Student: Which surface of the target, the bacterial glycine cleavage system H protein, does this 65-residue minibinder cover? These are the two starting sequences.

Target: MTTKFTPDHEYIRVEGATGIVGITQFAQEALGDIVFVELPSVGKVFKKGDEAAVVESVKAASEIYAPVSGTVTEVNDTLTGEPGLVNQDPAAAGWMFKIAIADASELDGLLDDAGYAELTK

Starting binder: LVRTKRQAIRASFEILEERFGPVDIKAVIVEKDGERIEVWIRARDGVLYEFTFERGRFVEVRVYQ

Folding the sequences together gives this model.
């Protein structure tokens, strides 16, 4: 199990050929209480960097970009009625969508734990 | 003018606070159908606020308990 990060504060947790995507603890703290999440459709194909989702708090909105190219296989529909899960448990219950990774080499350009810690210092 | 989902959410937050004071928002659902946008804001106390925008303008808010 490997977790990579983007400079835009998305994480991707890699489990086999699947990536589980959400926002980091840092991002949810910066946004405040999240009240709205717009998730992609299952089957949507993304290229790395495409806008895949949106989160909104009362004070701010943030686009969530696809960390790697791939196809959406699952979305966390619970977030529609319980968007605060993104604040409470961003790395687990607050996951946003799963992607079947089309090009695993794109993970090499992402930040590991140390690189992300340096970015958010 | 209120033409996008995100603009409607923002406008609804402003109108909500102006008319009802601070509300502890739990979740927001927004639907856009042509030039009509409806925003439902669910408060943690269970109250539901339905904001309607049409052709870029706020039309009404309905309150459900």
């Amino acid at each position: 199990m490997t977790t990579k990060f983007t400079p835009d504060h998305e994480y991707i947790r890699v489990e086999g050929a699947t990536g589980i995507v959400g926002i980091t603890q840092f991002a949810q703290e910066a946004l405040g209480d999240i009240v709205f999440v717009e998730l992609p459709s299952v089957g949507k194909v993304f290229k790395k960097g495409d806008e895949a989702a949106v989160v909104e708090s009362v004070k701010a909105a943030s686009e969530i970009y696809a960390p790697v190219s791939g196809t959406v296989t699952e979305v966390n529909d619970t977030l529609t009625g319980e968007p605060g899960l993104v604040n409470q448990d961003p790395a687990a219950a607050g996951w946003m969508f799963k992607i079947a990774i089309a090009d695993a080499s794109e993970l090499d350009g992402l930040l590991d734990d140390a690189g992300y810690a340096e970015l958010t210092k | 003018l209120v033409r996008t989902k995100r603009q409607a959410i923002r406008a609804s937050f402003e109108i909500l606070e102006e008319r009802f004071g601070p509300v502890d928002i739990k979740a927001v659902i927004v639907e856009k159908d042509g030039e009509r946008i409806e925003v439902w804001i669910r408060a943690r106390d269970g109250v539901l606020y339905e904001f309607t925008f049409e052709r870029g303008r706020f039309v009404e808010v309905r309150v459900y308990q």

Tutor: It covers a patch with two characters. One part is greasy: the target's V35 and F36 on a strand, V58 in a loop, and P83 in a helix. The other is acidic: E38, E56 and E63. The binder brings a helix and a strand to it. From the helix, K5, R6 and R10 form salt bridges with the target's E38, E63 and E56 respectively, and R10's side chain also hydrogen-bonds to the backbone of S57, V58 and A60. I9 sits against F36 and E56, and F13 against V58. I25, in a loop, rests on V35. On the strand, A27 meets P83, V28 meets V35 and F36 while pairing backbone to backbone with V35, I29 meets T80, and V30 meets F36. Keep in mind that both the structures and the effects on binding are computed, and no experiment has tested them.

Student: Round one pairs F13M, on the helix, with A27D, on the first strand. Would they damage the interface between this binder and the target?

Tutor: Yes, predicted binding suffers badly, so the starting design remains the current lead. F13 was resting on the target's V58 and A27 on P83; with both edits, the model no longer settles on a reliable placement. A charged aspartate probably suits greasy P83 poorly, but the two edits can't be separated.

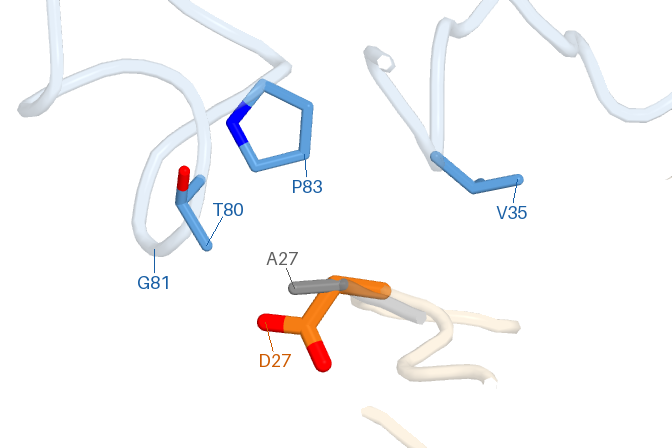
Close-up of A27D, with the old side chain gray, the new one orange, and the target's V35, T80, G81 and P83 blue. Each close-up shows one of several predicted models, with close polar atoms joined by dashes; a bond that most other predictions lack is treated as absent in the text.

Student: Next come R6F on the helix, A27W on the first strand and R42Q on the second strand. What do they do to predicted binding?

Tutor: They weaken it greatly, and the lead is unchanged. R6 loses its salt bridge with the target's E63, since phenylalanine carries no charge, and A27 gives up its small contact with P83 for a very bulky tryptophan. R42 had no lasting contact to lose. The complex can't be modelled with confidence, and any of the three could share the blame.

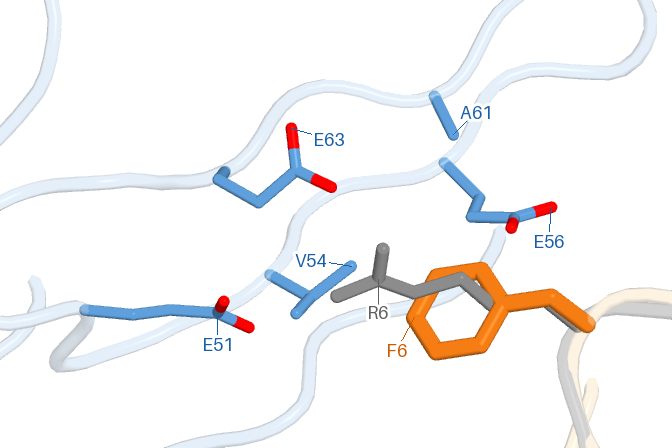
Close-up of R6F laid onto the earlier design's pose, with the target's E51, V54, E56, A61 and E63.

Student: Does the helix pair R6Y and R10V weaken binding?

Tutor: Yes, by a large margin in the predictions, and the starting design stays in front. Two positive charges disappear from a helix that faces acidic residues. R6 had been paired with the target's E63, and R10 with E56 as well as the backbone of S57, V58 and A60. Valine can't form a salt bridge or a side-chain hydrogen bond, which probably matters, though tyrosine at position 6 may contribute too.

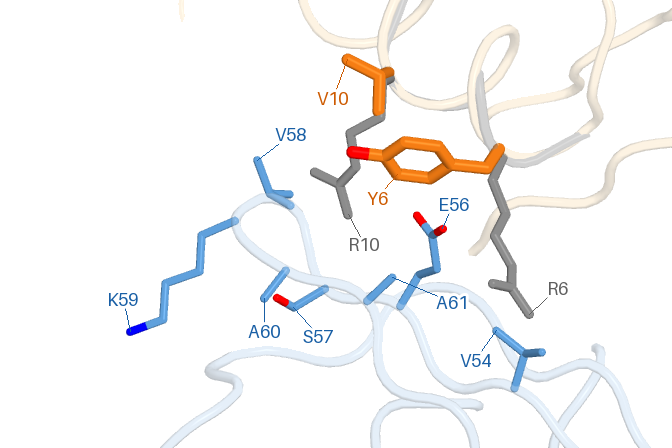
Close-up of R6Y and R10V laid onto the earlier design's pose, with the target's V54, E56, S57, V58, K59, A60 and A61.

Student: Round four joins R10G on the helix to V28I on the first strand. Is this variant a poorer binder of the target than the current lead?

Tutor: Yes, a much poorer one by prediction, and it is not carried forward. Glycine has no side chain with which to replace R10's salt bridge to the target's E56 or its hydrogen bonds to the loop backbone. That probably hurts. V28I is a milder swap, one greasy residue for another facing V35 and F36, but this round can't clear it.

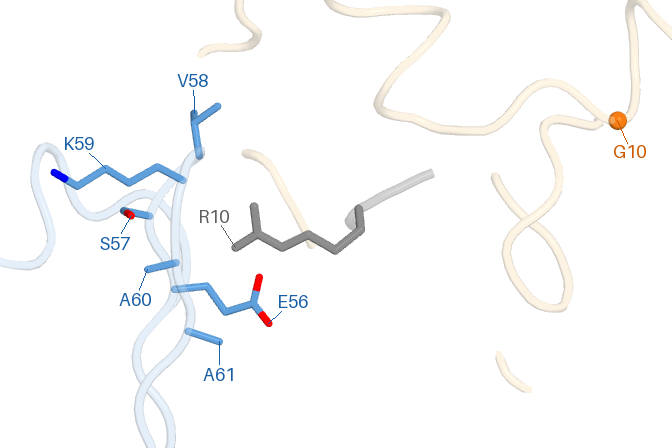
Close-up of R10G laid onto the earlier design's pose, with the target's E56, S57, V58, K59, A60 and A61.

Student: Now three edits: F13Q on the helix, with K26M and V28Y on the first strand. Does the variant lose affinity for the target?

Tutor: Yes, a large loss is predicted, and the lead stands. F13 touched the target's V58, and V28 touched V35 and F36; K26 only brushed I34, V35, G81 and P83. Glutamine is polar where a greasy side chain had been, and tyrosine is far larger than valine. Either could plausibly upset the fit, but with no dependable pose the cause remains open.

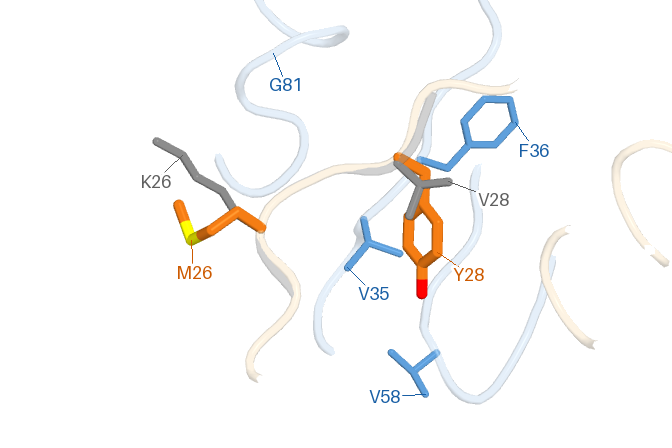
Close-up of V28Y and K26M laid onto the earlier design's pose, with the target's V35, F36, V58 and G81.

Student: Back to the helix, with R6F and R10N together. Would they damage the interface?

Tutor: Yes, binding likely suffers severely, and the starting design is kept. Asparagine is polar but shorter than arginine and uncharged, so it can't restore the salt bridge with the target's E56. Phenylalanine likewise can't restore the one with E63. Losing both charges is a reasonable suspect, although the round doesn't say which loss counts more.

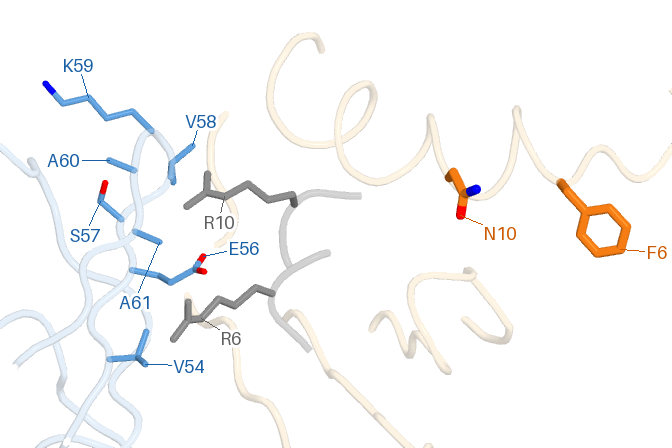
Close-up of R10N and R6F laid onto the earlier design's pose, with the target's V54, E56, S57, V58, K59, A60 and A61.

Student: What does R10N do to predicted binding when it comes with I25L, in the loop before the first strand, and V30I, on that strand?

Tutor: It comes out much weaker, and the lead doesn't move. I25 had rested on the target's V35 and V30 on F36, and both replacements are still greasy. R10N is the sharper chemical change, because it removes the charge facing E56. That makes it the likelier culprit, but only as an inference, since all three edits arrived together.

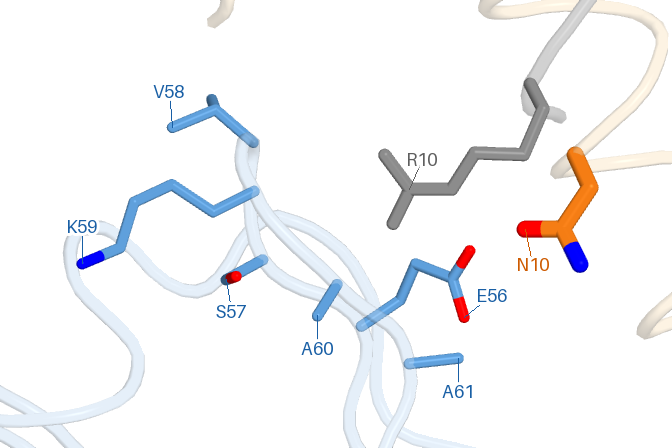
Close-up of R10N, with the target's E56, S57, V58, K59, A60 and A61.

Student: Here is a single edit at that helix position: R10L. Does it weaken binding?

Tutor: Yes, heavily, according to the predictions, and the starting design remains the lead. This time nothing else changes, so the drop belongs to position 10. Leucine has bulk but no charge and no polar group, so it can replace neither the salt bridge with the target's E56 nor the hydrogen bonds to the backbone of S57, V58 and A60. The likely lesson is that R10's polar, charged end matters here.

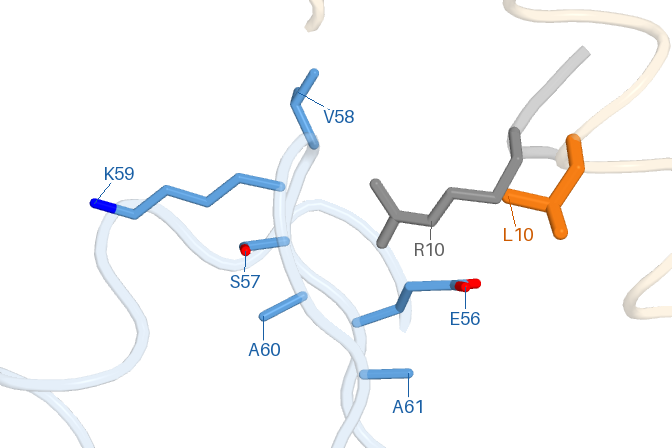
Close-up of R10L, with the target's E56, S57, V58, K59, A60 and A61.

Student: Round nine takes V28I on the first strand with R42H on the second. Is the variant a poorer binder than the current lead?

Tutor: Yes, far poorer by prediction, and it is dropped. The contacts don't explain why. V28 lies against the target's V35 and F36, and isoleucine is just as greasy and only slightly larger; R42 had no steady contact at all. The model nevertheless loses its confident placement, and the pair can't be untangled.

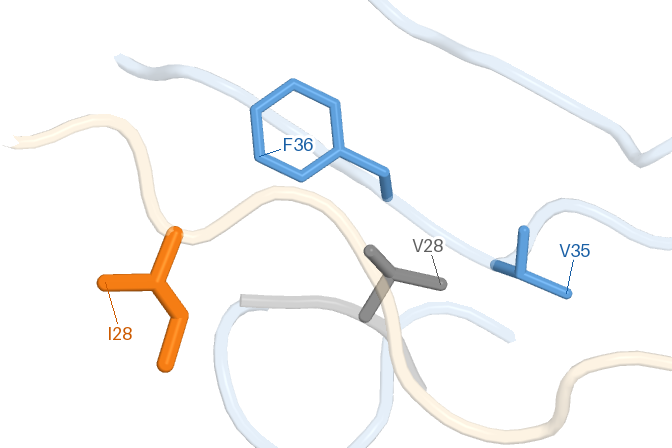
Close-up of V28I laid onto the earlier design's pose, with the target's V35 and F36.

Student: What about R3H, in the loop near the start of the chain, with A27S on the first strand? Does the variant lose affinity?

Tutor: No, affinity is predicted to be about the same, and with no gain the starting design stays as the lead. S27 still rests on the target's P83, as A27 did. Serine is nearly as small as alanine, which probably lets it fit the same space. Position 3 has no steady contact before or after.

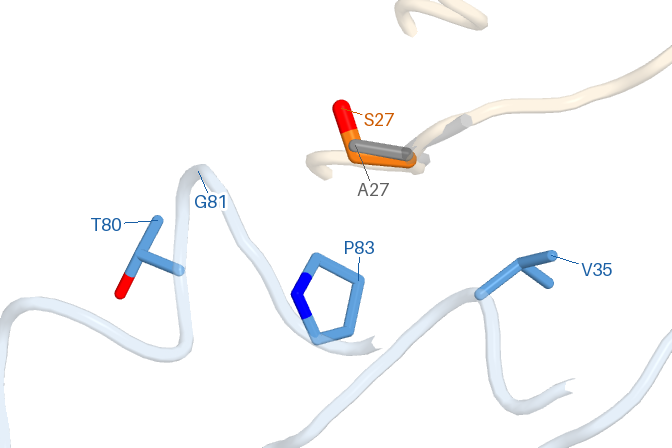
Close-up of A27S, with the target's V35, T80, G81 and P83.

Student: At helix position 6, would R6H on its own damage the interface?

Tutor: No, it likely benefits binding, and the R6H design becomes the current lead. The salt bridge between R6 and the target's E63 goes, and H6 hydrogen-bonds to E56 instead. R10 also gives up its hydrogen bond to the backbone of A60. On paper that is no clear gain in contacts, so they don't fully explain the improvement. Histidine does at least remain polar beside an acidic residue.

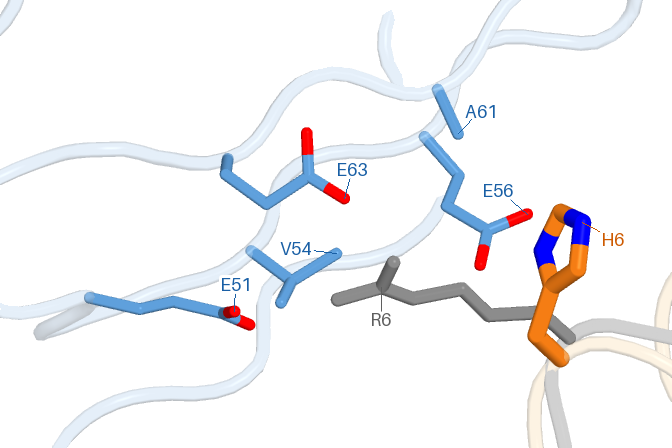
Close-up of R6H, with the target's E51, V54, E56, A61 and E63.

Student: Starting from that lead, what do F13L on the helix and V30P on the first strand do to predicted binding?

Tutor: They strengthen it, and both are carried forward. P30 still rests on the target's F36, as V30 did. L13 makes only light contact with S57 and V58, where F13 had sat firmly on V58. Elsewhere, K5's salt bridge with E38 and I29's contact with T80 disappear. The list of contacts therefore shrinks while the prediction improves, and it doesn't tell us why, or which edit helps.

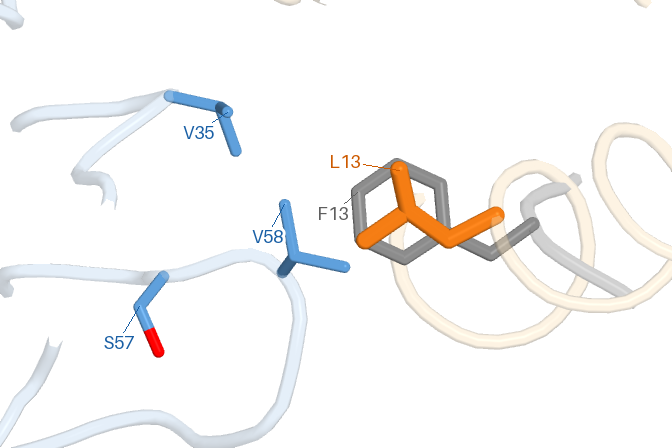
Close-up of F13L, with the target's V35, S57 and V58.

Student: Now V28L and E31D on the first strand, plus W40D on the second. Does this set weaken binding?

Tutor: No, it is predicted to strengthen it, and all three edits join the lead. V28 had been touching only the target's V35 in that design; L28 reaches both V35 and F36 and keeps the backbone pairing with V35. Leucine's larger greasy side chain may help there. K5's salt bridge with E38 also returns. Positions 31 and 40 have no steady contact before or after, so their share is unknown.

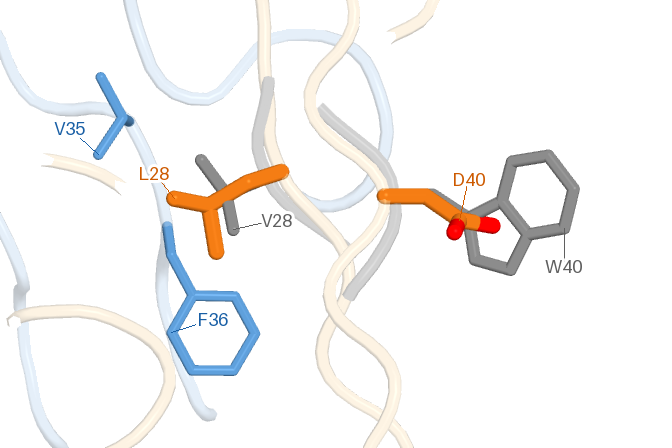
Close-up of V28L and W40D, with the target's V35 and F36.

Student: Two positions change again: L13K on the helix and P30L on the first strand. Is the variant a poorer binder than the current lead?

Tutor: Yes, a much poorer one by prediction, so L13 and P30 stay. In the lead, L13 rests on the target's V58 and P30 on F36. Lysine puts a charge against a greasy valine, a likely problem, whereas leucine at position 30 remains greasy. No trustworthy pose emerges, and the pair leaves each edit's part unsettled.

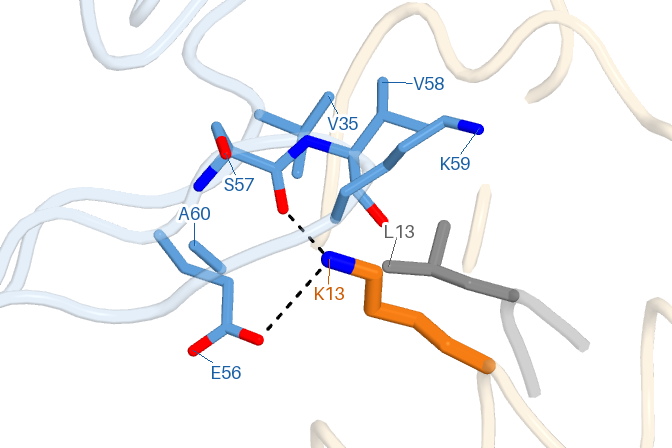
Close-up of L13K, with the target's V35, E56, S57, V58, K59 and A60.

Student: Then P30D alone, on the first strand. Does the variant lose affinity?

Tutor: Yes, a large loss is predicted, and P30 is retained. Being a lone edit, it can be held responsible. P30 sits firmly against the target's F36, while D30 only grazes it. A charged, polar side chain is probably a poor partner for that aromatic ring.

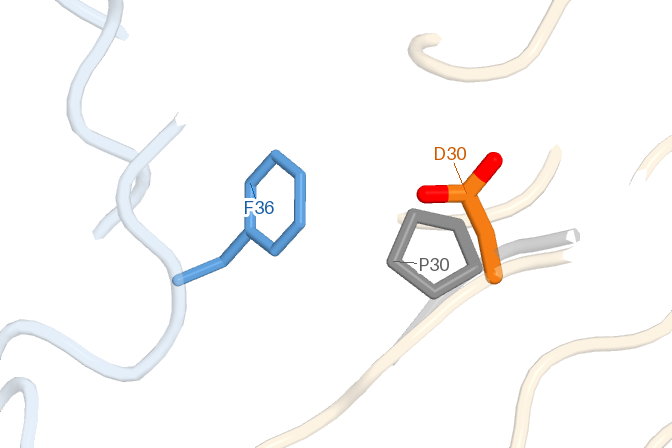
Close-up of P30D, with the target's F36.

Student: Would L28M, on the same strand, damage the interface?

Tutor: No, binding likely holds at about the same level, and the lead keeps L28. M28 preserves the backbone pairing with the target's V35 and still touches its side chain, but loses F36. Meanwhile H6 gains a contact with E56. Methionine is greasy and similar in size to leucine, which probably explains why little changes.

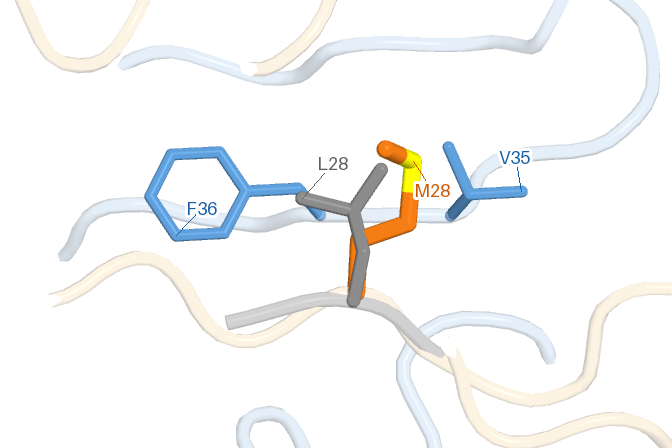
Close-up of L28M, with the target's V35 and F36.

Student: What does K5Q, near the start of the helix, do to predicted binding?

Tutor: Nothing notable; it holds steady, and the lead keeps K5. The salt bridge with the target's E38 becomes a hydrogen bond to the same residue. Glutamine has no charge but is still polar, and that seems to be enough here.

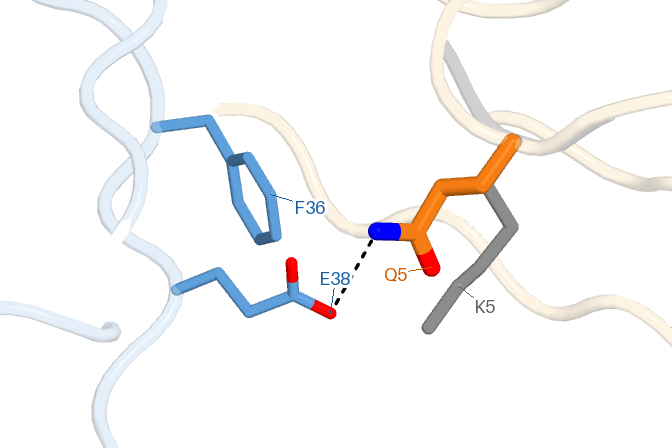
Close-up of K5Q, with the target's F36 and E38.

Student: And R3H in the loop with L28V on the first strand: does that pair weaken binding?

Tutor: No, predicted binding looks unaffected, and the lead stays as it is. V28 keeps the backbone pairing and the contact with the target's V35 but gives up F36, much as methionine did. A greasy side chain there seems sufficient. Position 3 again touches nothing steadily.

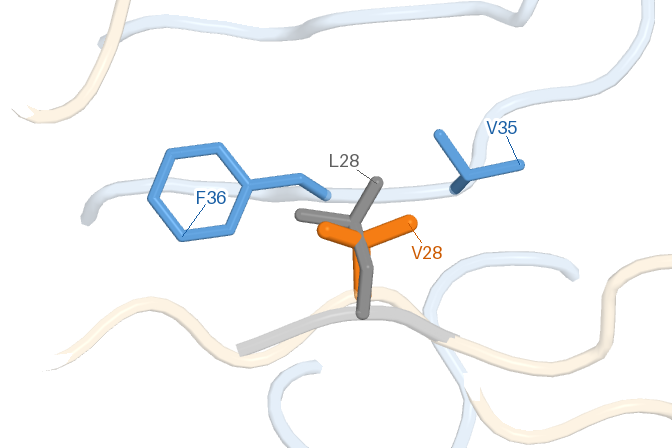
Close-up of L28V, with the target's V35 and F36.

Student: So which design finishes on top, and how does it differ from the start?

Tutor: The best is the lead formed when V28L, E31D and W40D joined R6H, F13L and V30P. It is predicted to bind far better than the starting design, with a confidently modelled interface.

Final binder: LVRTKHQAIRASLEILEERFGPVDIKALIPDKDGERIEVDIRARDGVLYEFTFERGRFVEVRVYQ

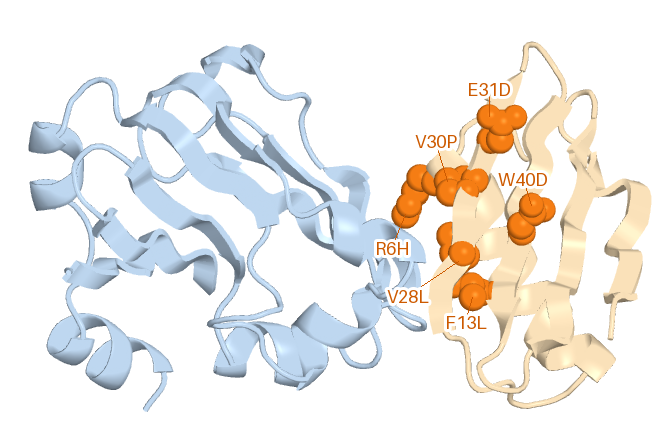
The whole final complex, with the target pale blue, the binder pale orange, and the side chains that differ from the start shown as orange spheres.

Student: What does this target want from a binder, then?

Tutor: First, the predictions favor an arginine at position 10, facing the target's E56 and the backbone of the neighboring loop. Leucine alone costs a great deal there, and glycine, valine and asparagine all appear in failed combinations. Avoid giving up that charge.

Position 6 favors histidine, near E56. Phenylalanine and tyrosine failed there, though always alongside other edits. Position 5 wants something polar for E38, and lysine and glutamine serve about equally.

The greasy patch wants greasy partners of the right shape. Against V35 and F36, position 28 accepts leucine, methionine or valine; isoleucine and tyrosine appear only in failed combinations, so caution is wiser than a rule. At position 30, against F36, proline belongs to the best design and aspartate is clearly disfavored. Isoleucine and leucine failed there only in company. Position 13, near V58, does well with leucine, while lysine, glutamine and methionine all sit in failed sets. Position 27, against P83, should stay small: alanine or serine holds, while aspartate and tryptophan are doubtful.

I9 and I25 complete the greasy contacts, but I9 was never varied and I25 never alone, so their importance is untested even in the predictions. The broader lesson is to match charge to the acidic residues and grease to the greasy ones, and to remember that a longer list of contacts doesn't always mean stronger predicted binding.